Reading an antibody interface with MtaR, swap by swap

The target is MtaR, a bacterial LysR-family regulator of methionine biosynthesis and transport, and the sequence used may cover just one domain. The site is a helical surface that mixes charged, polar and hydrophobic side chains.

Target sequence: MTLQQLKYAIEVANRGSMNEAAKRLFISQPSLSNAMKDLEEELRITIFERTNKGISLSKEGAEFLAYARQVVEQAELLEARYLNAKPSPQHFSVSTQTMRSR

Starting antibody Fv: VH: EVQLVESGPALVKPTQTLTLTCSFSGFSLSDLDLRISWIRQPPGKALEWLALIASFIPPDYITYSSSLKTRLTISKDTSKSQVVLTMTNMDPVDTATYYCARVERDYVPSSSYLDLWGRGTLVTVSS VL: QPVLTQPPSASGTPGQRVTISCSGSSSNIGKRGASWYQQVPGTAPKLLIYGNDERPSGVPDRFSGSKSATSASLAISGLQSEDEADYYCAATEVSEIFGTVFGGGTKLTVL

Predicted starting complex, target first:
Amino acid sequence: MTLQQLKYAIEVANRGSMNEAAKRLFISQPSLSNAMKDLEEELRITIFERTNKGISLSKEGAEFLAYARQVVEQAELLEARYLNAKPSPQHFSVSTQTMRSR
Amino acid sequence: EVQLVESGPALVKPTQTLTLTCSFSGFSLSDLDLRISWIRQPPGKALEWLALIASFIPPDYITYSSSLKTRLTISKDTSKSQVVLTMTNMDPVDTATYYCARVERDYVPSSSYLDLWGRGTLVTVSS
Amino acid sequence: QPVLTQPPSASGTPGQRVTISCSGSSSNIGKRGASWYQQVPGTAPKLLIYGNDERPSGVPDRFSGSKSATSASLAISGLQSEDEADYYCAATEVSEIFGTVFGGGTKLTVL
Repeated sequence: MTLQQLKYAIEVANRGSMNEAAKRLFISQPSLSNAMKDLEEELRITIFERTNKGISLSKEGAEFLAYARQVVEQAELLEARYLNAKPSPQHFSVSTQTMRSR
Repeated sequence: EVQLVESGPALVKPTQTLTLTCSFSGFSLSDLDLRISWIRQPPGKALEWLALIASFIPPDYITYSSSLKTRLTISKDTSKSQVVLTMTNMDPVDTATYYCARVERDYVPSSSYLDLWGRGTLVTVSS
Repeated sequence: QPVLTQPPSASGTPGQRVTISCSGSSSNIGKRGASWYQQVPGTAPKLLIYGNDERPSGVPDRFSGSKSATSASLAISGLQSEDEADYYCAATEVSEIFGTVFGGGTKLTVL
């Protein structure tokens, strides 16, 4: 299970369409469909159900995505911690412990 | 359908502590995606973001406006379907309409927006 | 200096196209995008545009949004008298995933 698979699953759910999600993600629809199939097989659940109007969430899928959003948000907070760190004078130091204090 | 309603005192005296409650309906007690912001607007002035609480696998994520951080406390009580904002040492300049709003997310790219707003509650700070 | 800067006012006549700008930075609008809110006097704000260019259900397609590397723009085509309102842009700093900063607002007058 990967963060990319979780982000893909969230986008498919938000769009209600594999095709629209693939456009938003800048990948092919077959690649997205295969990634979702692989995720569902690994977890042994059905996340998405086909309907006359596109894709909907199963009961298990809705529960799974609630947790998946939290995992992705924690990963984003981790990235934000380091992407927005203030410049440090210790970039010029040879024996600094500055990163430990952040 | 989710609805948000702000409640609290209409009048507060200077130096008192304001307690505002955001009550939401159409929301399950087990909703892991609950995210609520508080925003205020002084009469005739711009919107000012105050605080946010987002449900996480403990601990919850909480952030405050940097200028008001020392005066603000936000908490939630999911058993009551409520989010509470406390603001200490009220002053006449804090007279405003106070809103709670639901925060929604996009993930590609990562962004946040306020998709549902309460009606607001006017709080007047006067002697 | 405000983090997001909007013109304090804008105006147009019915049927015209009006744009409202929002100047930010690469670390907010550039990375996170922008959202737009309409506030009719005496009412709560309402989401108008999210994700730079997405419209929630019920928002007419004459409202559109766009962004550059540091700024966002709201366009209103076919201007109508009910579009007279205050318009706010909002963004999130890259250091935050939920925090919001608002622009100062633009009062749109329909002449």

Binder residues carry H: for the heavy chain or L: for the light chain, while target residues have no prefix. Numbering is sequential along each chain. All structures and outcomes here are computer predictions, not measurements. Each round starts from the best design so far, the parent, and swaps carry forward only if they improve on it.

Round 1. Should R to G at position H:35 be considered a gain-of-binding swap?

Result: No, it is predicted to lose binding. This CDR-H1 arginine forms a salt bridge with E73, which glycine cannot supply. The variant cannot be placed reliably on the target, so blaming the missing bridge is an inference.

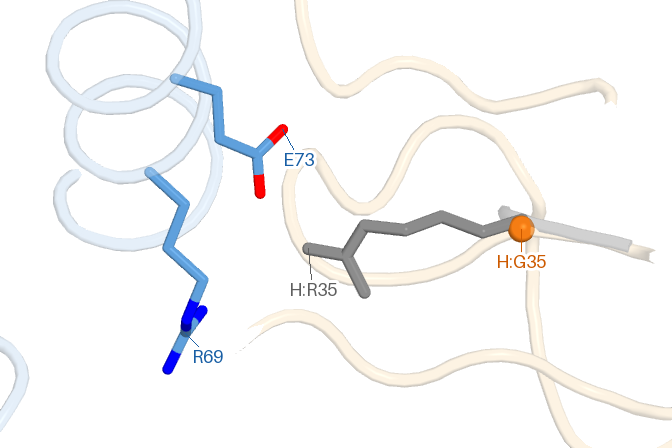
R to G at H:35, overlaid on the parent's pose, with the old residue gray, the new one orange, and target R69 and E73 blue. Throughout, dashed lines are the polar contacts of just the one model drawn; the text follows the consensus of the predictions, so the two can differ.

Round 2. Is it true, as a colleague thinks, that R to K at position H:35 with Y to Q at position H:61 weakens binding?

Result: No, predicted binding is comparable. Lysine keeps the bridge to E73, suggesting that positive charge is what matters. In CDR-H2, glutamine gives up tyrosine's packing against L77 and only grazes Q70, E73 and Q74.

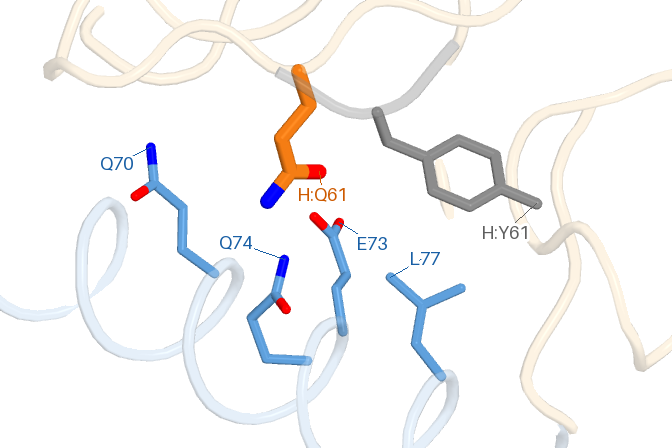
Y to Q at H:61, with target Q70, E73, Q74 and L77.

Round 3. What does P to N at position H:59 do to the interaction?

Result: It tightens the predicted interaction, and this variant becomes the parent. Neither residue makes a lasting target contact, but the binder shifts: the H:I57 backbone gains a hydrogen bond to Q74, and L:E54 packs against R24, although H:R35 nears the similarly charged R69. Removing proline may let CDR-H2 settle more comfortably.

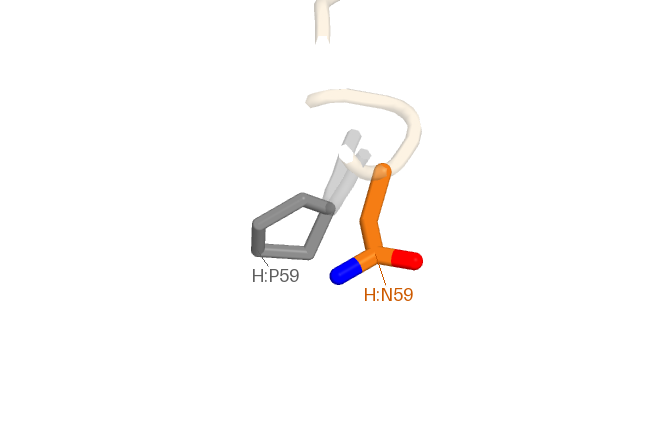
P to N at H:59, with no target residue near enough to draw.

Round 4. After Y to R at position H:61, how well does the antibody bind?

Result: Probably about as well as before, by prediction. Arginine still rests against L77, plausibly using its hydrocarbon stem in place of the ring. Elsewhere, L:K31 gains a salt bridge to E79, while H:I57 loses its bond to Q74.

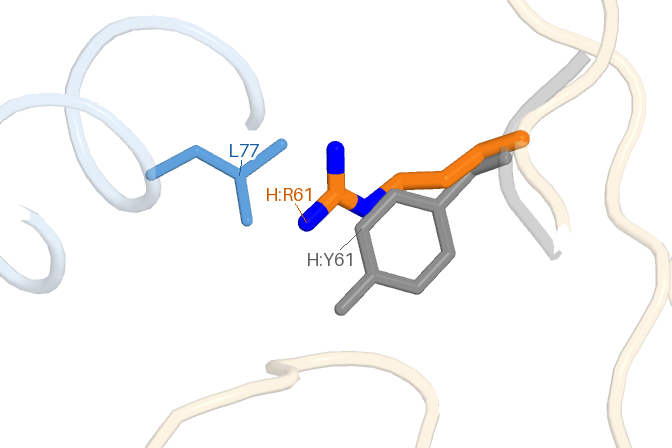
Y to R at H:61, with target L77.

Round 5. Does R to N at position H:35 count as a gain of binding?

Result: No, the predicted loss is large, and no dependable pose emerges. Asparagine is short and neutral, so it cannot replace the salt bridge to E73. Together with glycine and lysine, it points to a need for a long, positive side chain.

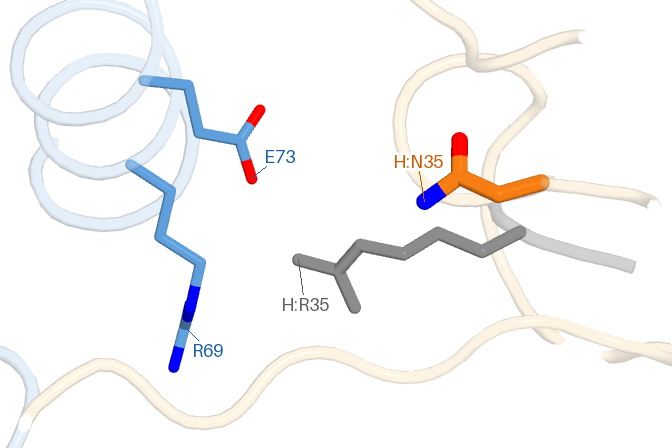
R to N at H:35, with target R69 and E73.

Round 6. A colleague expects poorer binding from I to P at position H:57 with S to P at position H:110. Do you agree?

Result: The prediction supports your colleague. Proline at H:57 still touches Q70, but loses the packing against Y67 and the backbone hydrogen bonds to Q70 and Q74. In CDR-H3, proline at H:110 replaces a hydrogen bond to E76 with simple packing. Proline has neither a backbone NH nor a hydroxyl to donate, so either swap could contribute.

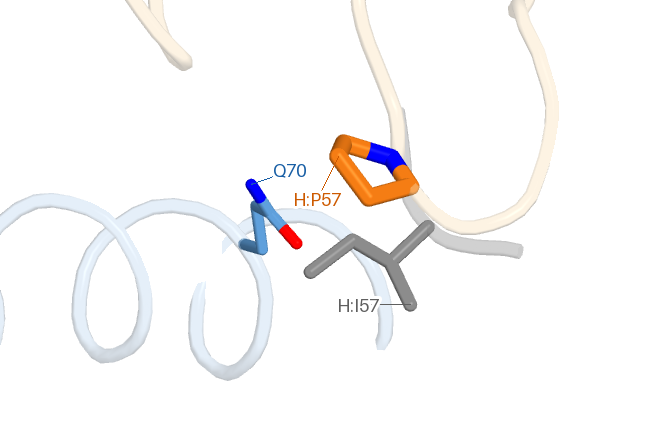
I to P at H:57, with target Q70 and the parent overlaid on the new pose.

Round 7. How does S to G at position H:110 affect the interaction?

Result: The modelled interaction holds. Glycine loses the hydrogen bond and only brushes E76, so that bond appears dispensable.

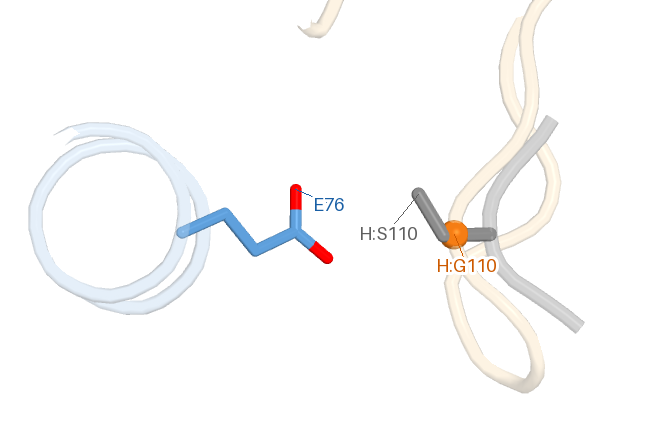
S to G at H:110, with target E76.

Round 8. With F to N at position H:56, how well does the antibody bind?

Result: It is expected to bind less well. The CDR-H2 phenylalanine lies against E73, Q74 and L77, whereas asparagine offers a hydrogen bond to Q74. The shifted pose also breaks the bridge from H:D33 to R69. A small polar group seems a poor substitute for broad packing.

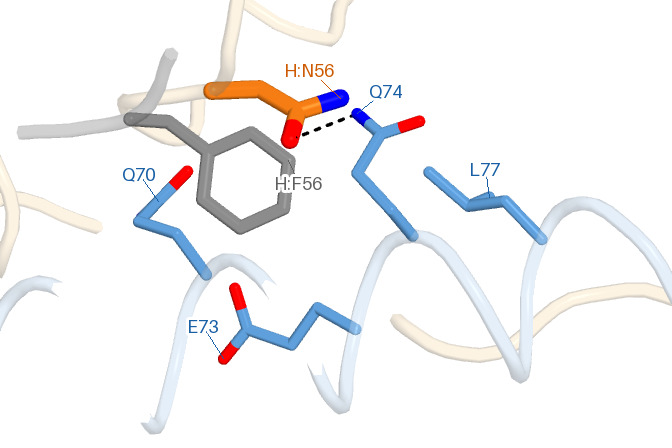
F to N at H:56, with target Q70, E73, Q74 and L77.

Round 9. Should D to G at position H:33 with V to S at position L:94 be considered a gain?

Result: No, the predicted effect is neutral. Glycine surrenders aspartate's contact with A66 and its salt bridge to R69. In CDR-L3, serine skims A80 and N84, where the parent's valine has no stable contact. The bridge may be expendable, though compensation by serine remains possible.

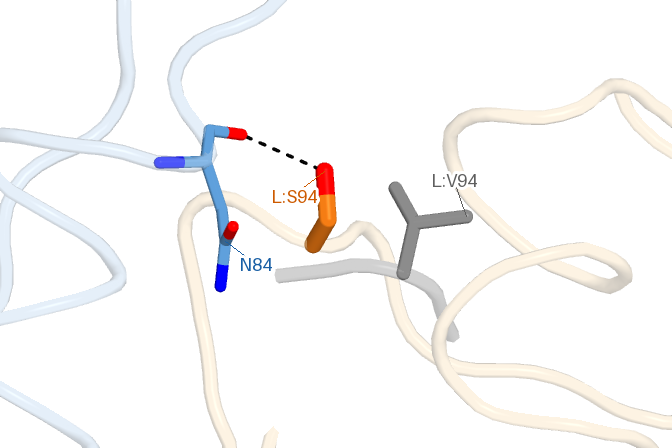
V to S at L:94, with target N84.

Round 10. Is a colleague justified in thinking that L to S at position H:32 weakens binding?

Result: Yes, computed binding falls. The CDR-H1 leucine nestles against A66 and Y67 while its backbone bonds to Q70. Serine keeps only a glancing contact with Q70, and the links from H:D33 to R69 and H:S55 to Q70 disappear. Leucine's hydrophobic bulk may seat this whole region.

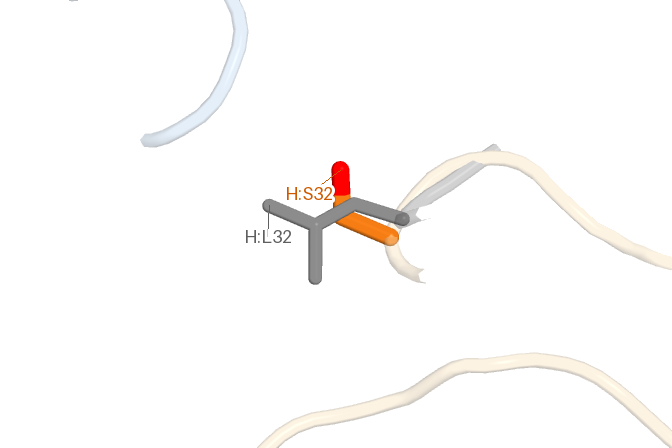
L to S at H:32, with the parent overlaid on the new pose and no target residue near enough to draw.

Round 11. What does E to D at position L:96 do to the interaction?

Result: Nothing notable is predicted. The swap shortens a CDR-L3 side chain while keeping its charge, and neither version engages the target consistently.

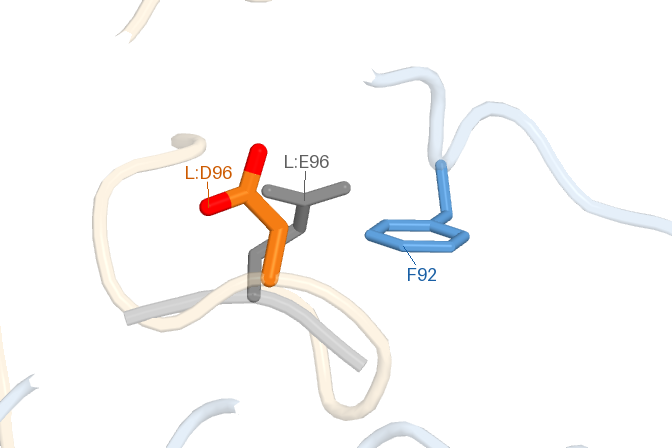
E to D at L:96, with target F92 and the parent overlaid on the new pose.

Round 12. After D to S at position H:33 and P to E at position H:58, how does binding fare?

Result: Probably less well than before, according to the prediction. Serine loses the contacts with A66 and R69, glutamate loses proline's faint touch on Q74, and neighbouring H:I57 no longer bonds to Q74. Since losing H:D33 is tolerated in round 9, the H:58 swap is a reasonable suspect, but it is not tested alone.

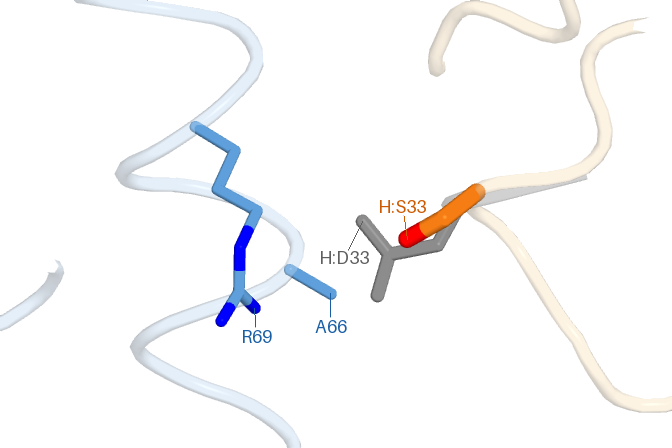
D to S at H:33, with target A66 and R69.

Round 13. Is D to N at position H:33 with G to A at position L:99 a gain-of-binding variant?

Result: Yes, the predicted gain is large, and both swaps enter the parent. Asparagine trades the R69 salt bridge for a hydrogen bond to the A66 backbone, and packs against both residues. Its amide can donate a hydrogen bond, which charged aspartate cannot. Position L:99 has no persistent target contact before or after, though alanine might stiffen CDR-L3. The pose also moves, bringing H:V108 against K7 and costing CDR-H2 some backbone bonds. Neither swap can take sole credit.

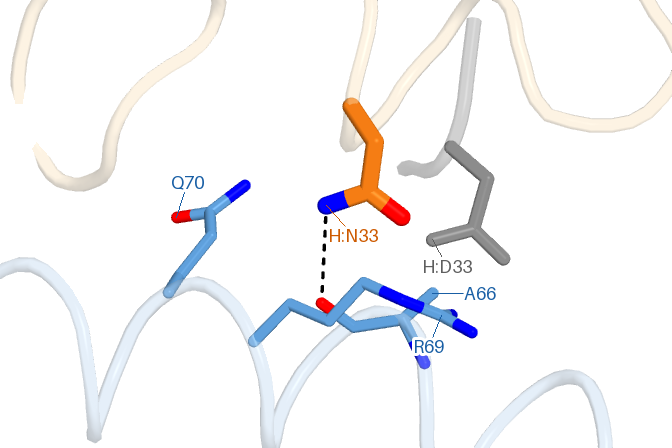
D to N at H:33, with target A66, R69 and Q70.

Round 14. Would you side with a colleague who expects weaker binding from Y to K at position H:107 with D to W at position L:53?

Result: Yes, predicted binding is far weaker. The CDR-H3 tyrosine fits against I10, R69, V72 and E73 and hydrogen-bonds to E73, while lysine scarcely reaches I10 and E11. In CDR-L2, tryptophan forfeits aspartate's salt bridge to R24 and finds no steady replacement. Losing either the ring or the charge pair could be costly.

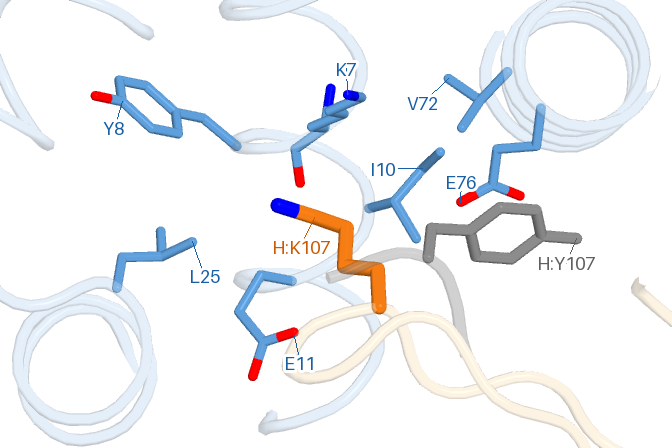
Y to K at H:107, with target residues including I10, E11 and V72.

Round 15. What happens to the interaction with S to N at position H:110?

Result: It is predicted to loosen greatly. Both residues hydrogen-bond to E76, so the local contact does not explain the drop. Elsewhere, H:D106 approaches the similarly charged E11 but gains a bridge to R15, and H:V108 exchanges K7 packing for a backbone bond to R24. Given that glycine is tolerated, H:110 may need to stay small.

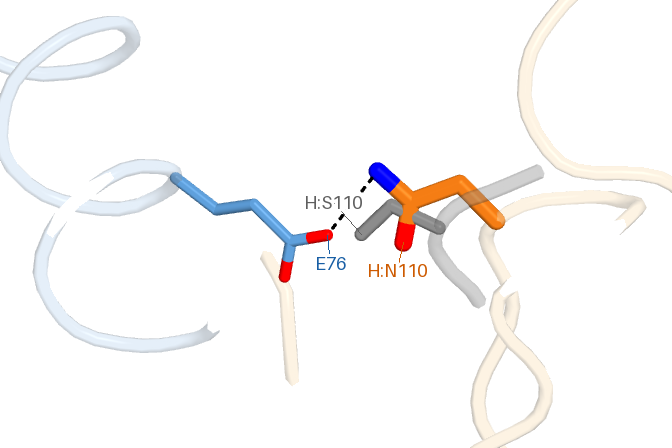
S to N at H:110, with target E76.

Round 16. After L to F at position H:32, how well does the antibody bind?

Result: Less well than the parent, the prediction suggests. Phenylalanine keeps leucine's contacts and adds packing against Q70, so lost contacts are not the explanation. With serine also faring worse, the position may prefer leucine's particular size and shape.

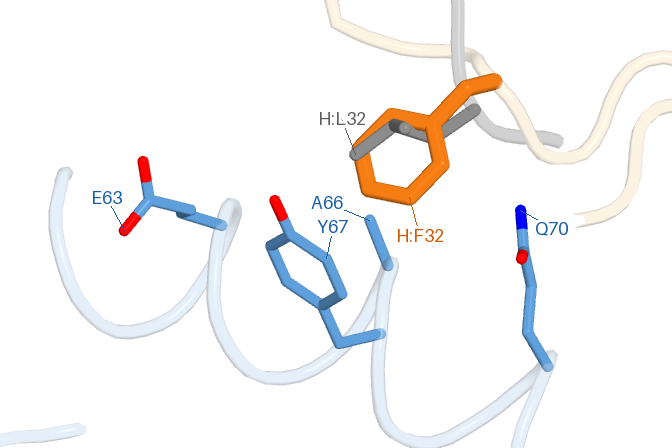
L to F at H:32, with target E63, A66, Y67 and Q70.

Round 17. Should P to L at position H:109 be considered a gain-of-binding swap?

Result: Yes, it gains predicted binding and is kept. Proline has no settled target contact and leucine only grazes R24, but its CDR-H3 neighbours change partners. H:D106 forms a salt bridge with R24, and H:V108 leaves K7 and L25 to pack against R24, while H:R105 loses its bridge to E73. The benefit plausibly comes from repositioning the loop.

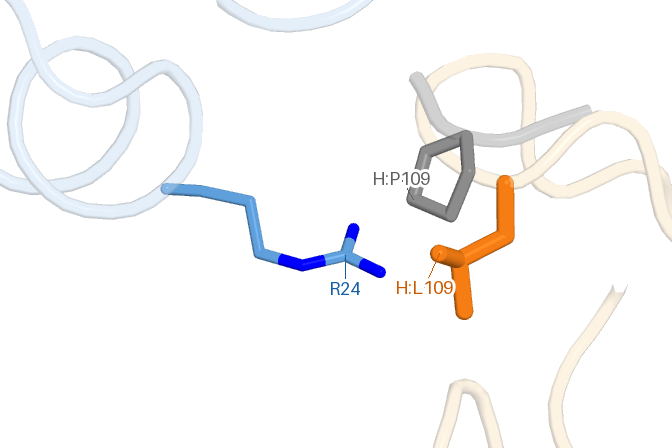
P to L at H:109, with target R24.

The best design carries P to N at H:59, D to N at H:33, G to A at L:99 and P to L at H:109. Its interface is modelled with confidence, and it is predicted to bind far better than the starting antibody.

Final sequence: VH: EVQLVESGPALVKPTQTLTLTCSFSGFSLSDLNLRISWIRQPPGKALEWLALIASFIPNDYITYSSSLKTRLTISKDTSKSQVVLTMTNMDPVDTATYYCARVERDYVLSSSYLDLWGRGTLVTVSS VL: QPVLTQPPSASGTPGQRVTISCSGSSSNIGKRGASWYQQVPGTAPKLLIYGNDERPSGVPDRFSGSKSATSASLAISGLQSEDEADYYCAATEVSEIFATVFGGGTKLTVL

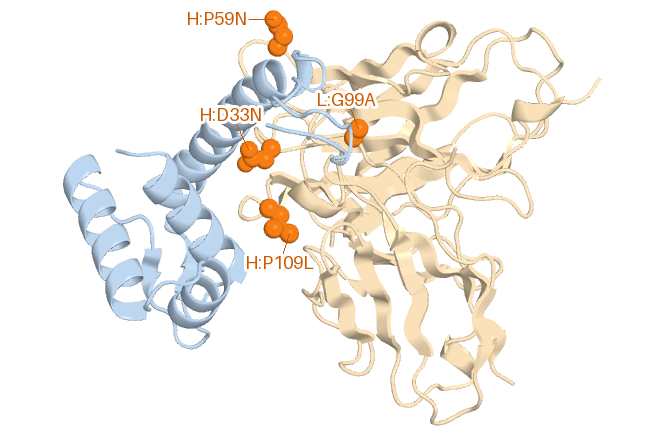
The final complex, with the target pale blue, the binder pale orange, and side chains that differ from the start as orange spheres.

What, then, does MtaR want from a binder? The predictions favor a long positive side chain at H:35 facing E73, leucine at H:32 against A66 and Y67, and a broad hydrophobic group at H:56 across E73, Q74 and L77. Paired swaps give less direct support for isoleucine at H:57 beside Y67 and Q70, tyrosine at H:107 against I10 and V72, and asparagine at H:33 together with alanine at L:99. In the final model, acidic H:D106 and L:E54 meet R24, and H:R105 pairs with E76, though these positions are untested. H:61 and L:96 tolerate the swaps tried.

The predictions disfavor short neutral residues at H:35, small polar replacements at H:32 or H:56, and extra bulk at H:32 or H:110. They favor replacing the prolines at H:59 and H:109, apparently because nearby residues can then meet the target better. That is no rule for every proline, since the pair that removes H:P58 fares worse, as does the pair that adds prolines at H:57 and H:110.